User: The target is the bacterial large ribosomal subunit protein uL23: MKDPRDIIIAPHISERSMMDMEEKGWYTFKVALKSNKTEIKSAIEEIFDVAVEKVTTNRMPGKKRRMGHTQGRTPKWKKARVKLAEGDRIEIFEGV
The starting nanobody is: EVQLQASGGGLVQAGGSLRLSCAASGRILRAVIMAWFRQAPGKEREFVTAISTVFGDTSYTDSVKGRFTISRDNAKNTVYLEMNSLKPEDTAVYYCATIHRNTISLSSREEDYNYWGQGTQVTVSS

Structure prediction before any mutation:
Amino acid sequence: MKDPRDIIIAPHISERSMMDMEEKGWYTFKVALKSNKTEIKSAIEEIFDVAVEKVTTNRMPGKKRRMGHTQGRTPKWKKARVKLAEGDRIEIFEGV
Amino acid sequence: EVQLQASGGGLVQAGGSLRLSCAASGRILRAVIMAWFRQAPGKEREFVTAISTVFGDTSYTDSVKGRFTISRDNAKNTVYLEMNSLKPEDTAVYYCATIHRNTISLSSREEDYNYWGQGTQVTVSS
């Protein structure tokens, strides 16, 4: 079984935006490209001890970037939007 | 729930290096944020550094930046603290701790940490 910490890679949104999403119950994460909605739901539920009502996923193209005198793309990634059950939230601490 | 075991302390000369380990057992997925705190004799316990075991981002108190490095090995459920260029003022009991809450944010506040390991003594001689 793949480690849940290998499925959920990063929060996608800034700390300010995460506070807004906490109020609305939708959270956005960067997730493993090969993950599916079921794996993402289980990983979030295990890591954060929350109930997940809905997961949506999109594959995202890399962004174009200048790297010195050349142009390249950041790697492709999968975006997951996760709706938590009412009363559940993932906390953000200010001032680290 | 989650048990933490800190190890790797010892006596070292100023300018030397040590590596501390904090091994987690039990409900290890609940150890989302792991941190090191230290307490010097006669002083309050203070924040040193933290890491997210999920995302890998880190935070350091100013006095250790550039000298200390926190890292994780999720396969071993262990967090490491590499301490380089040690100074006598780094002498303290070092504690590892974790937040057992639904959080993505690092914290330097002692009261946010739910589970604490036993300390390991670090002594830096001049």
Where do they meet?

Advisor: On a largely hydrophobic target surface that includes Ile9 to Pro11, Phe29, helix residues Ile47 and Phe48, and the loop from Arg89 to Glu94. The binder's CDR3 runs along that loop, CDR2 sets Phe55 against the strands, and CDR1 and the framework reach target Arg5. Numbering is sequential along each chain, with no antibody scheme. Every structure and effect here is computed by a model, not measured. Each mutant is compared with the template, the best design so far.

User: What does p.Arg101Met/p.Thr103Ser do?

Advisor: It is expected to hurt. In the template, Arg101 forms a salt bridge with target Glu91, Thr103 hydrogen-bonds to that residue's backbone, and both touch target Phe93. The mutant cannot be placed reliably. Losing arginine's charge or threonine's methyl could be responsible.

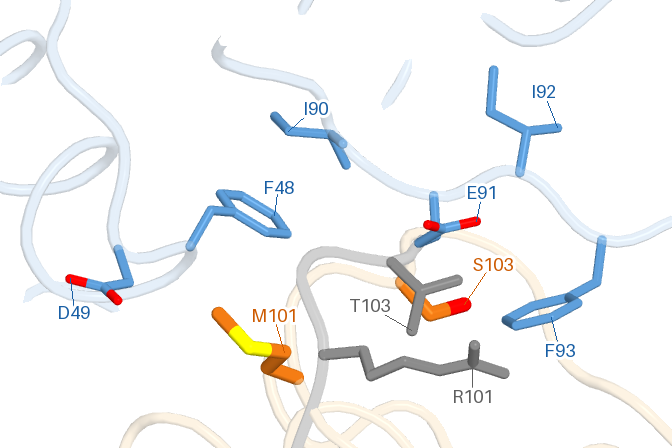
Binder changes p.Arg101Met/p.Thr103Ser near target Glu91 and Phe93, with old side chains gray, new ones orange and target residues blue. These views use one predicted model apiece and draw its polar contacts as dashes; the text follows the consensus of the predictions, so the two can differ.

User: And p.Ile28Val/p.Leu106Arg?

Advisor: No real difference is expected, so the template stays. Valine loses Ile28's faint contact with target Arg5. Arginine gives up Leu106's packing against target Val96 and only grazes Phe93 and Gly95. Both positions seem peripheral.

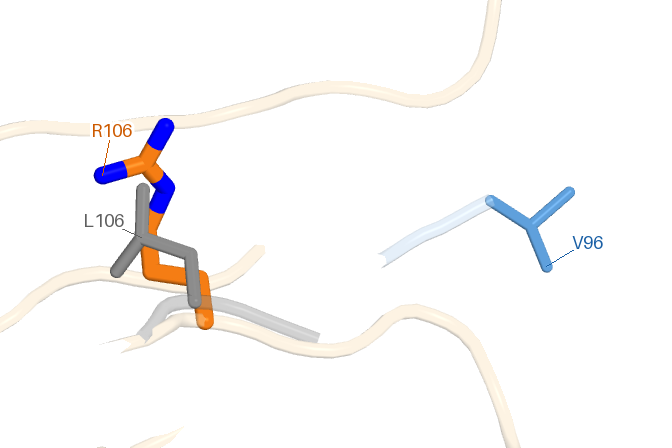
Binder p.Leu106Arg beside target Val96.

User: How about p.Val54Tyr/p.Asn102Ser?

Advisor: This should neither help nor hurt. Tyr54 keeps valine's contact with target Ile47 and adds hydrogen bonds to the Pro4 and Arg5 backbone. Ser102 bonds to the backbone of target Phe48 instead of Arg89. Binder Arg30 gains a salt bridge to target Glu46, but binder Leu29 loses its packing, so gains and losses may cancel.

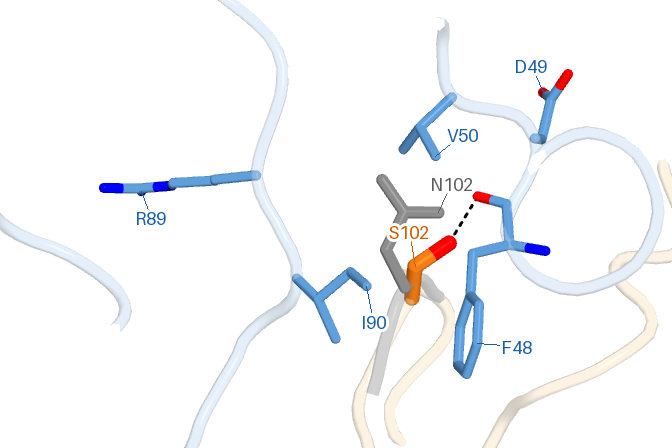
Binder p.Asn102Ser with target Phe48 and Arg89.

User: What about p.Asn102Pro/p.Ser105Thr?

Advisor: The prediction is about level with the template. Proline drops Asn102's hydrogen bond to target Arg89 but still lies against Phe48 and keeps the backbone bond with Glu91. Thr105, like serine, touches target Ile92 and bonds to the Phe93 backbone, though it no longer packs against Phe93. The asparagine's bond looks dispensable.

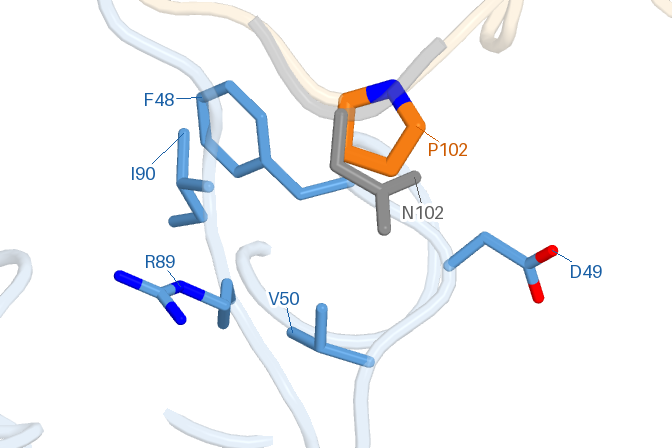
Binder p.Asn102Pro with target Phe48, Arg89 and Ile90.

User: What happens with p.Phe55Tyr/p.Leu106Phe?

Advisor: The pair is expected to hurt, and no dependable arrangement emerges. Phe55 normally nestles among target Ile9, Ala10, Pro11 and Phe29, while Leu106 rests on Val96. As position 106 tolerates arginine, suspicion falls on tyrosine's hydroxyl in a nonpolar pocket, though neither change is tested alone.

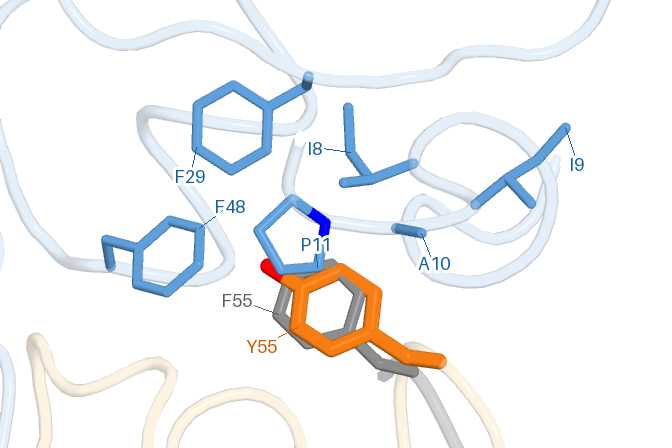
Binder p.Phe55Tyr among target Ile9, Ala10, Pro11 and Phe29.

User: And p.Leu29Ser/p.Thr103Ser?

Advisor: Expect it to hurt. The binding mode becomes uncertain. Serine is probably too small to cover target Pro4, Arg5 and Glu46 as Leu29 does, and it lacks the methyl that may help Thr103 pack against target Glu91 and Phe93. Ser103 again has a partner change, so its share is unclear.

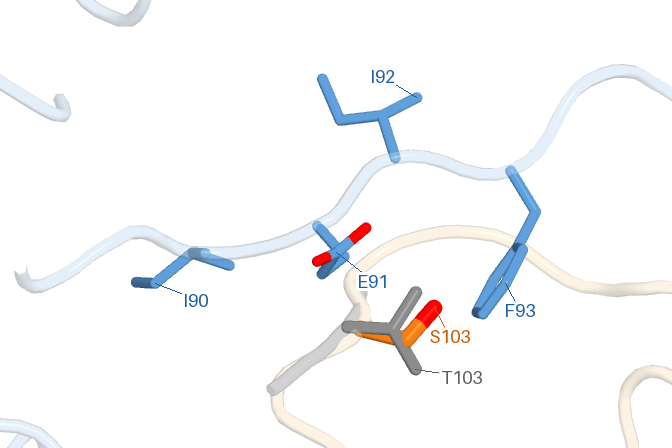
Binder p.Thr103Ser beside target Glu91 and Phe93.

User: What does p.Asn102Pro/p.Ser105Tyr give?

Advisor: It is expected to help, and it becomes the template. Pro102 packs against target Phe48 and Ile90. Tyr105 trades serine's Ile92 contact and Phe93 backbone bond for a ring lying against target Phe93 and Glu94, with a hydrogen bond to Glu94. Binder Arg109 gains a salt bridge to Glu94 and Thr103 another bond to Glu91, while binder Ile99 and Thr103 leave Phe93 and Leu106 leaves Val96. Since Pro102 with Thr105 is neutral, tyrosine makes the difference, at least alongside proline.

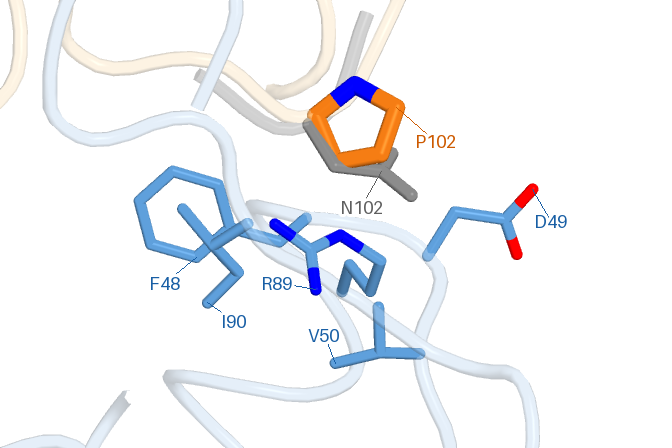
Binder p.Asn102Pro near target Phe48, Val50 and Ile90.

User: How does p.Ala31Val/p.Ile99Val fare?

Advisor: It is predicted to hurt. Neither position holds a steady contact before or after, yet the hydrogen bonds from binder Thr103 to target Glu91 and from Tyr105 to target Glu94 disappear. These residues may support the loops' shape from behind.

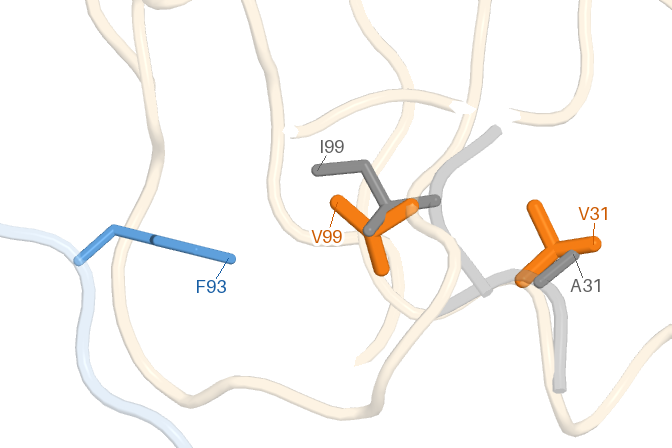
Binder p.Ala31Val/p.Ile99Val with target Phe93.

User: And p.Leu29Gln/p.Ile104Phe?

Advisor: This is expected to hurt badly, leaving no trustworthy model of the complex. Ile104 sits among target Pro11, Phe48 and Ile92, where a phenyl ring may not fit. Glutamine also puts a polar group where Leu29 meets target Pro4, Arg5 and Glu46.

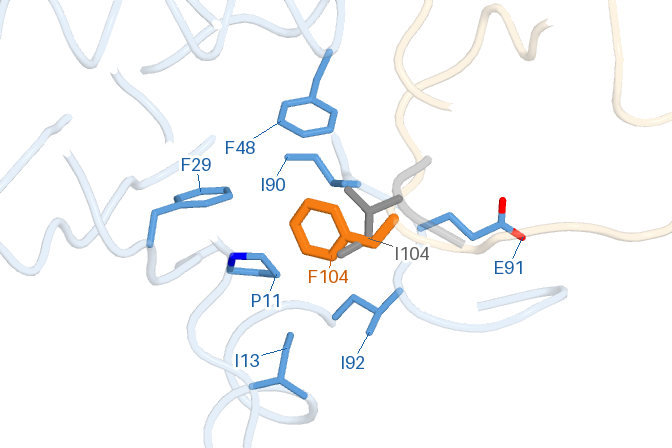
Binder p.Ile104Phe among target Pro11, Phe48 and Ile92.

User: What about p.Phe55Leu/p.Pro102Leu?

Advisor: It should hurt a great deal, and the docking is unresolved. Leucine is greasy but lacks the flat face that Phe55 presents to target Ile8 through Pro11 and Phe29. At 102, it replaces a compact, rigid ring against target Phe48 and Ile90 with a longer, flexible side chain. Shape may matter as much as hydrophobicity.

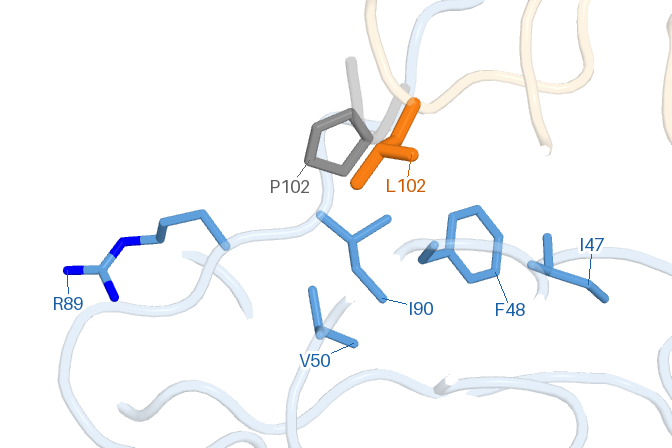
Binder p.Pro102Leu near target Phe48 and Ile90.

User: What is the effect of p.Glu110Pro/p.Asn114Asp?

Advisor: The changes are expected to hurt. Neither CDR3 position steadily touches the target in either version, so contacts do not explain it. Proline might restrict the loop unfavorably.

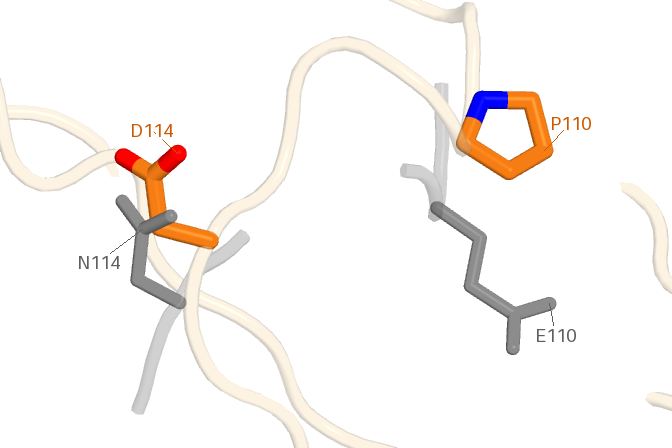
Binder p.Glu110Pro/p.Asn114Asp, with no target residue close enough to draw.

User: And p.Pro102Asn/p.Tyr105Thr?

Advisor: That is predicted to hurt. Asn102 recovers its bond to the target Arg89 backbone but loses proline's contact with Ile90. Thr105 returns to target Ile92 and the Phe93 backbone, and both Tyr105's hydrogen bond and binder Arg109's salt bridge to target Glu94 are gone. This fits the value of reaching Glu94.

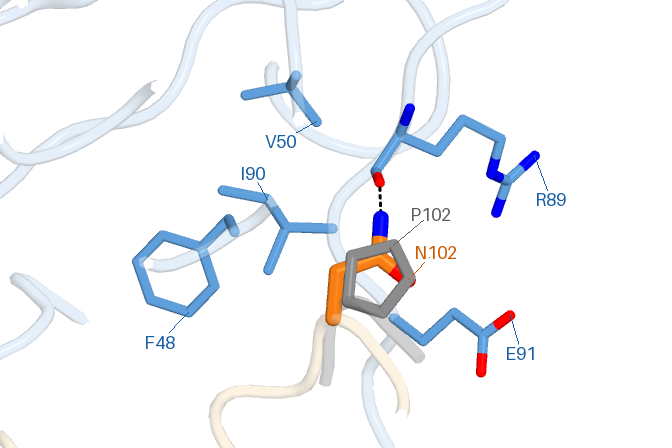
Binder p.Pro102Asn with target Phe48, Arg89 and Ile90.

User: How about p.Thr53Gln/p.Pro102Tyr?

Advisor: It is expected to hurt severely, with no settled placement. Thr53 only brushes target Arg5, whereas Pro102 lies against target Phe48 and Ile90 and bonds to the Glu91 backbone. Tyrosine may be too bulky there, given that asparagine, serine and proline all fit, but Gln53 could contribute.

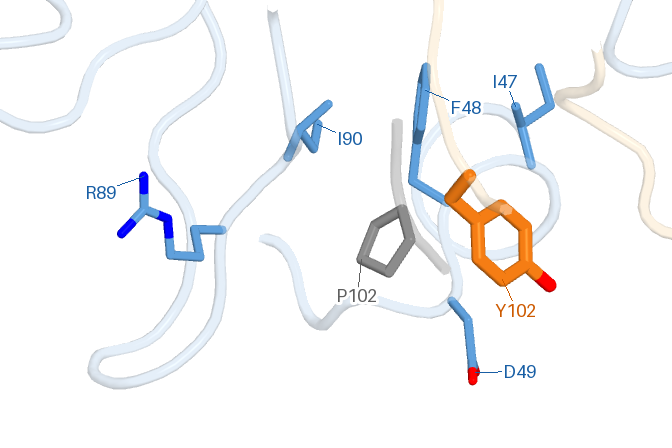
Binder p.Pro102Tyr near target Phe48 and Ile90.

User: What does p.Phe55Ile/p.Tyr105Asp do?

Advisor: Expect it to hurt heavily. The model finds no convincing complex. Isoleucine probably fills Phe55's pocket by target Pro11 and Phe29 poorly. Aspartate removes Tyr105's ring from target Phe93 and brings a negative charge near Glu94, which could repel it.

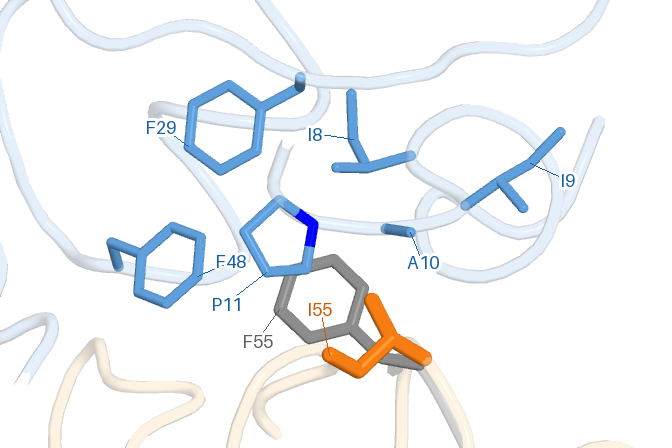
Binder p.Phe55Ile, overlaid on the template's pose, near target Ile8 to Pro11 and Phe29.

User: And p.Phe55Val/p.Tyr105Lys?

Advisor: This too is predicted to hurt badly, without a reliable orientation. Valine offers still less surface to Phe55's pocket. Lysine could in principle pair with target Glu94, but any such attraction seems unable to offset losing both aromatic rings.

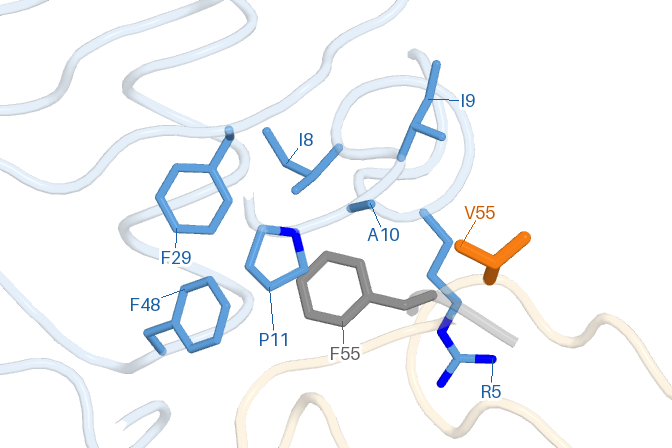
Binder p.Phe55Val near target Ile8 to Pro11 and Phe29.

User: What about p.Ile28Thr/p.Ser52Asn?

Advisor: The pair is expected to help, and both changes join the template. Thr28 skims target Arg5 just as isoleucine does, and neither serine nor asparagine at 52 holds a steady contact. The contacts leave the gain unexplained, and neither change can claim it alone.

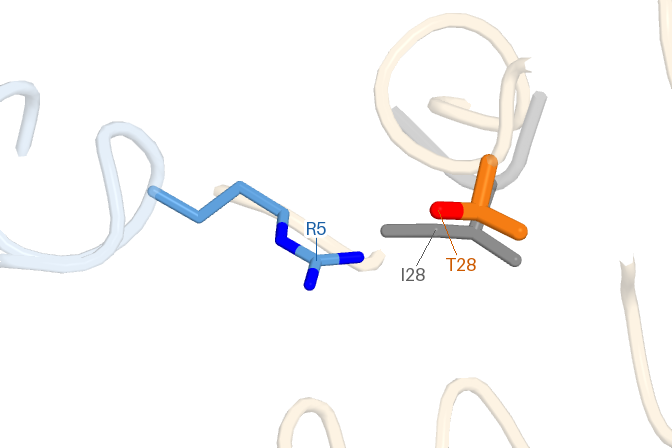
Binder p.Ile28Thr beside target Arg5.

User: How does p.Phe55Tyr/p.Ile104Thr do?

Advisor: It should hurt greatly, and its position on the target is uncertain. Phe55 and Ile104 both press on target Pro11, with Phe29 beside the first and Phe48 and Ile92 beside the second. Each replacement brings a hydroxyl into this nonpolar patch, where shedding water is probably costly.

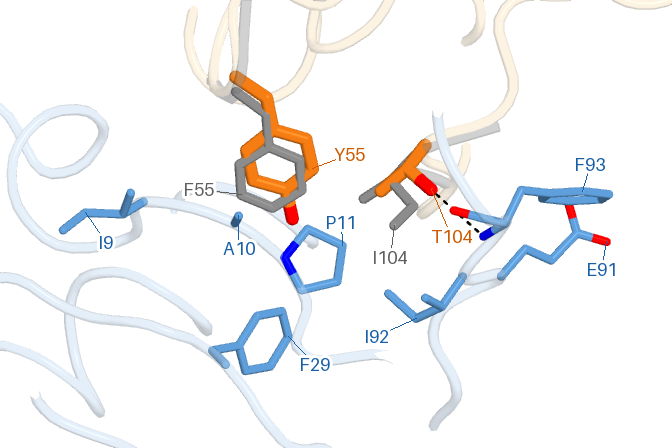
Binder p.Phe55Tyr/p.Ile104Thr around target Pro11, Phe29 and Ile92.

User: And p.Leu29Pro/p.Val54Ile?

Advisor: The mutant is expected to hurt. Pro29 keeps leucine's contact with target Glu46 and gains Ile47, but loses Pro4 and Arg5. Ile54 retains target Arg5 and Ile47 while losing valine's contact with Ile8. Thinner coverage of the target's N-terminal region may be the cost.

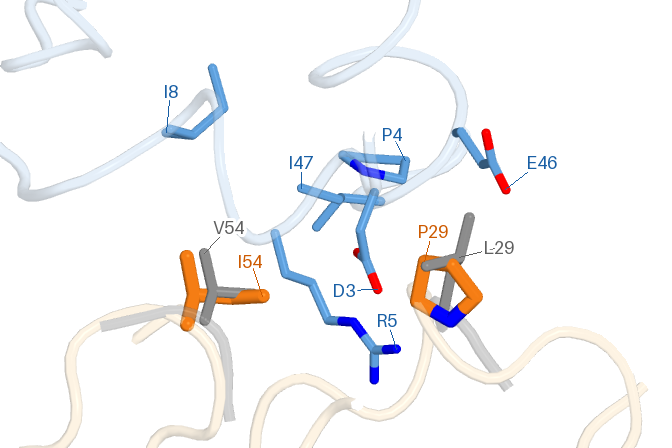
Binder p.Leu29Pro/p.Val54Ile with target Pro4, Arg5, Ile8, Glu46 and Ile47.

User: What does p.Thr28Gln/p.His100Leu do?

Advisor: It is predicted to help, so both changes are kept. Gln28, like threonine, only grazes target Arg5, and position 100 has no steady contact as histidine or leucine. An effect on loop shape is possible, but the contacts give no explanation.

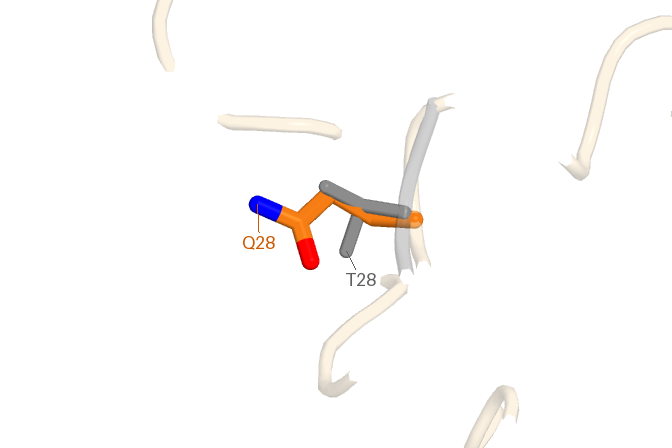
Binder p.Thr28Gln, with no target residue near enough to show.

User: Which design is best overall?

Advisor: The one carrying p.Ile28Gln/p.Ser52Asn/p.His100Leu/p.Asn102Pro/p.Ser105Tyr. It is expected to do far better than the start, though its modelled interface is only moderately confident and real binding is unknown.
Its sequence is: EVQLQASGGGLVQAGGSLRLSCAASGRQLRAVIMAWFRQAPGKEREFVTAINTVFGDTSYTDSVKGRFTISRDNAKNTVYLEMNSLKPEDTAVYYCATILRPTIYLSSREEDYNYWGQGTQVTVSS

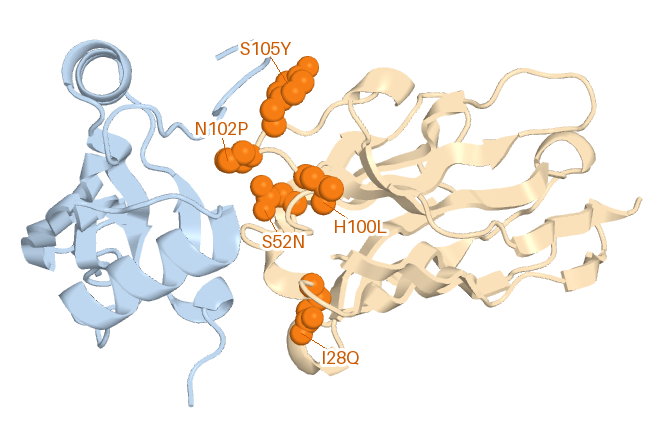
The whole final complex, with the target pale blue, the binder pale orange and side chains that differ from the start as orange spheres.

User: What does this target want from a binder?

Advisor: The predictions favor a closely fitted hydrophobic center: binder Phe55 against target Ile8 to Pro11 and Phe29, and binder Ile104 among target Pro11, Phe48 and Ile92. They favor a compact residue at 102, here proline, with the backbone at 102 and 104 bonded to target Glu91. At 105 they prefer tyrosine, which covers target Phe93 and hydrogen-bonds to Glu94.

Around that center, the favored design keeps Leu29 and Val54 by target Arg5, and framework Asn74 and Asn77 bonded to it. Binder Arg30 pairs with target Asp49, while Arg101 and Thr103 engage target Glu91. Positions 28 and 106 appear more forgiving, and residues without steady contacts can shift the prediction either way.

The predictions argue against smaller or hydroxyl-bearing replacements at 55, a ring or polar group at 104, bulk at 102, charge at 105, and serine at 103 or polar residues at 29. Because the changes come in pairs, these are patterns rather than verdicts on single residues.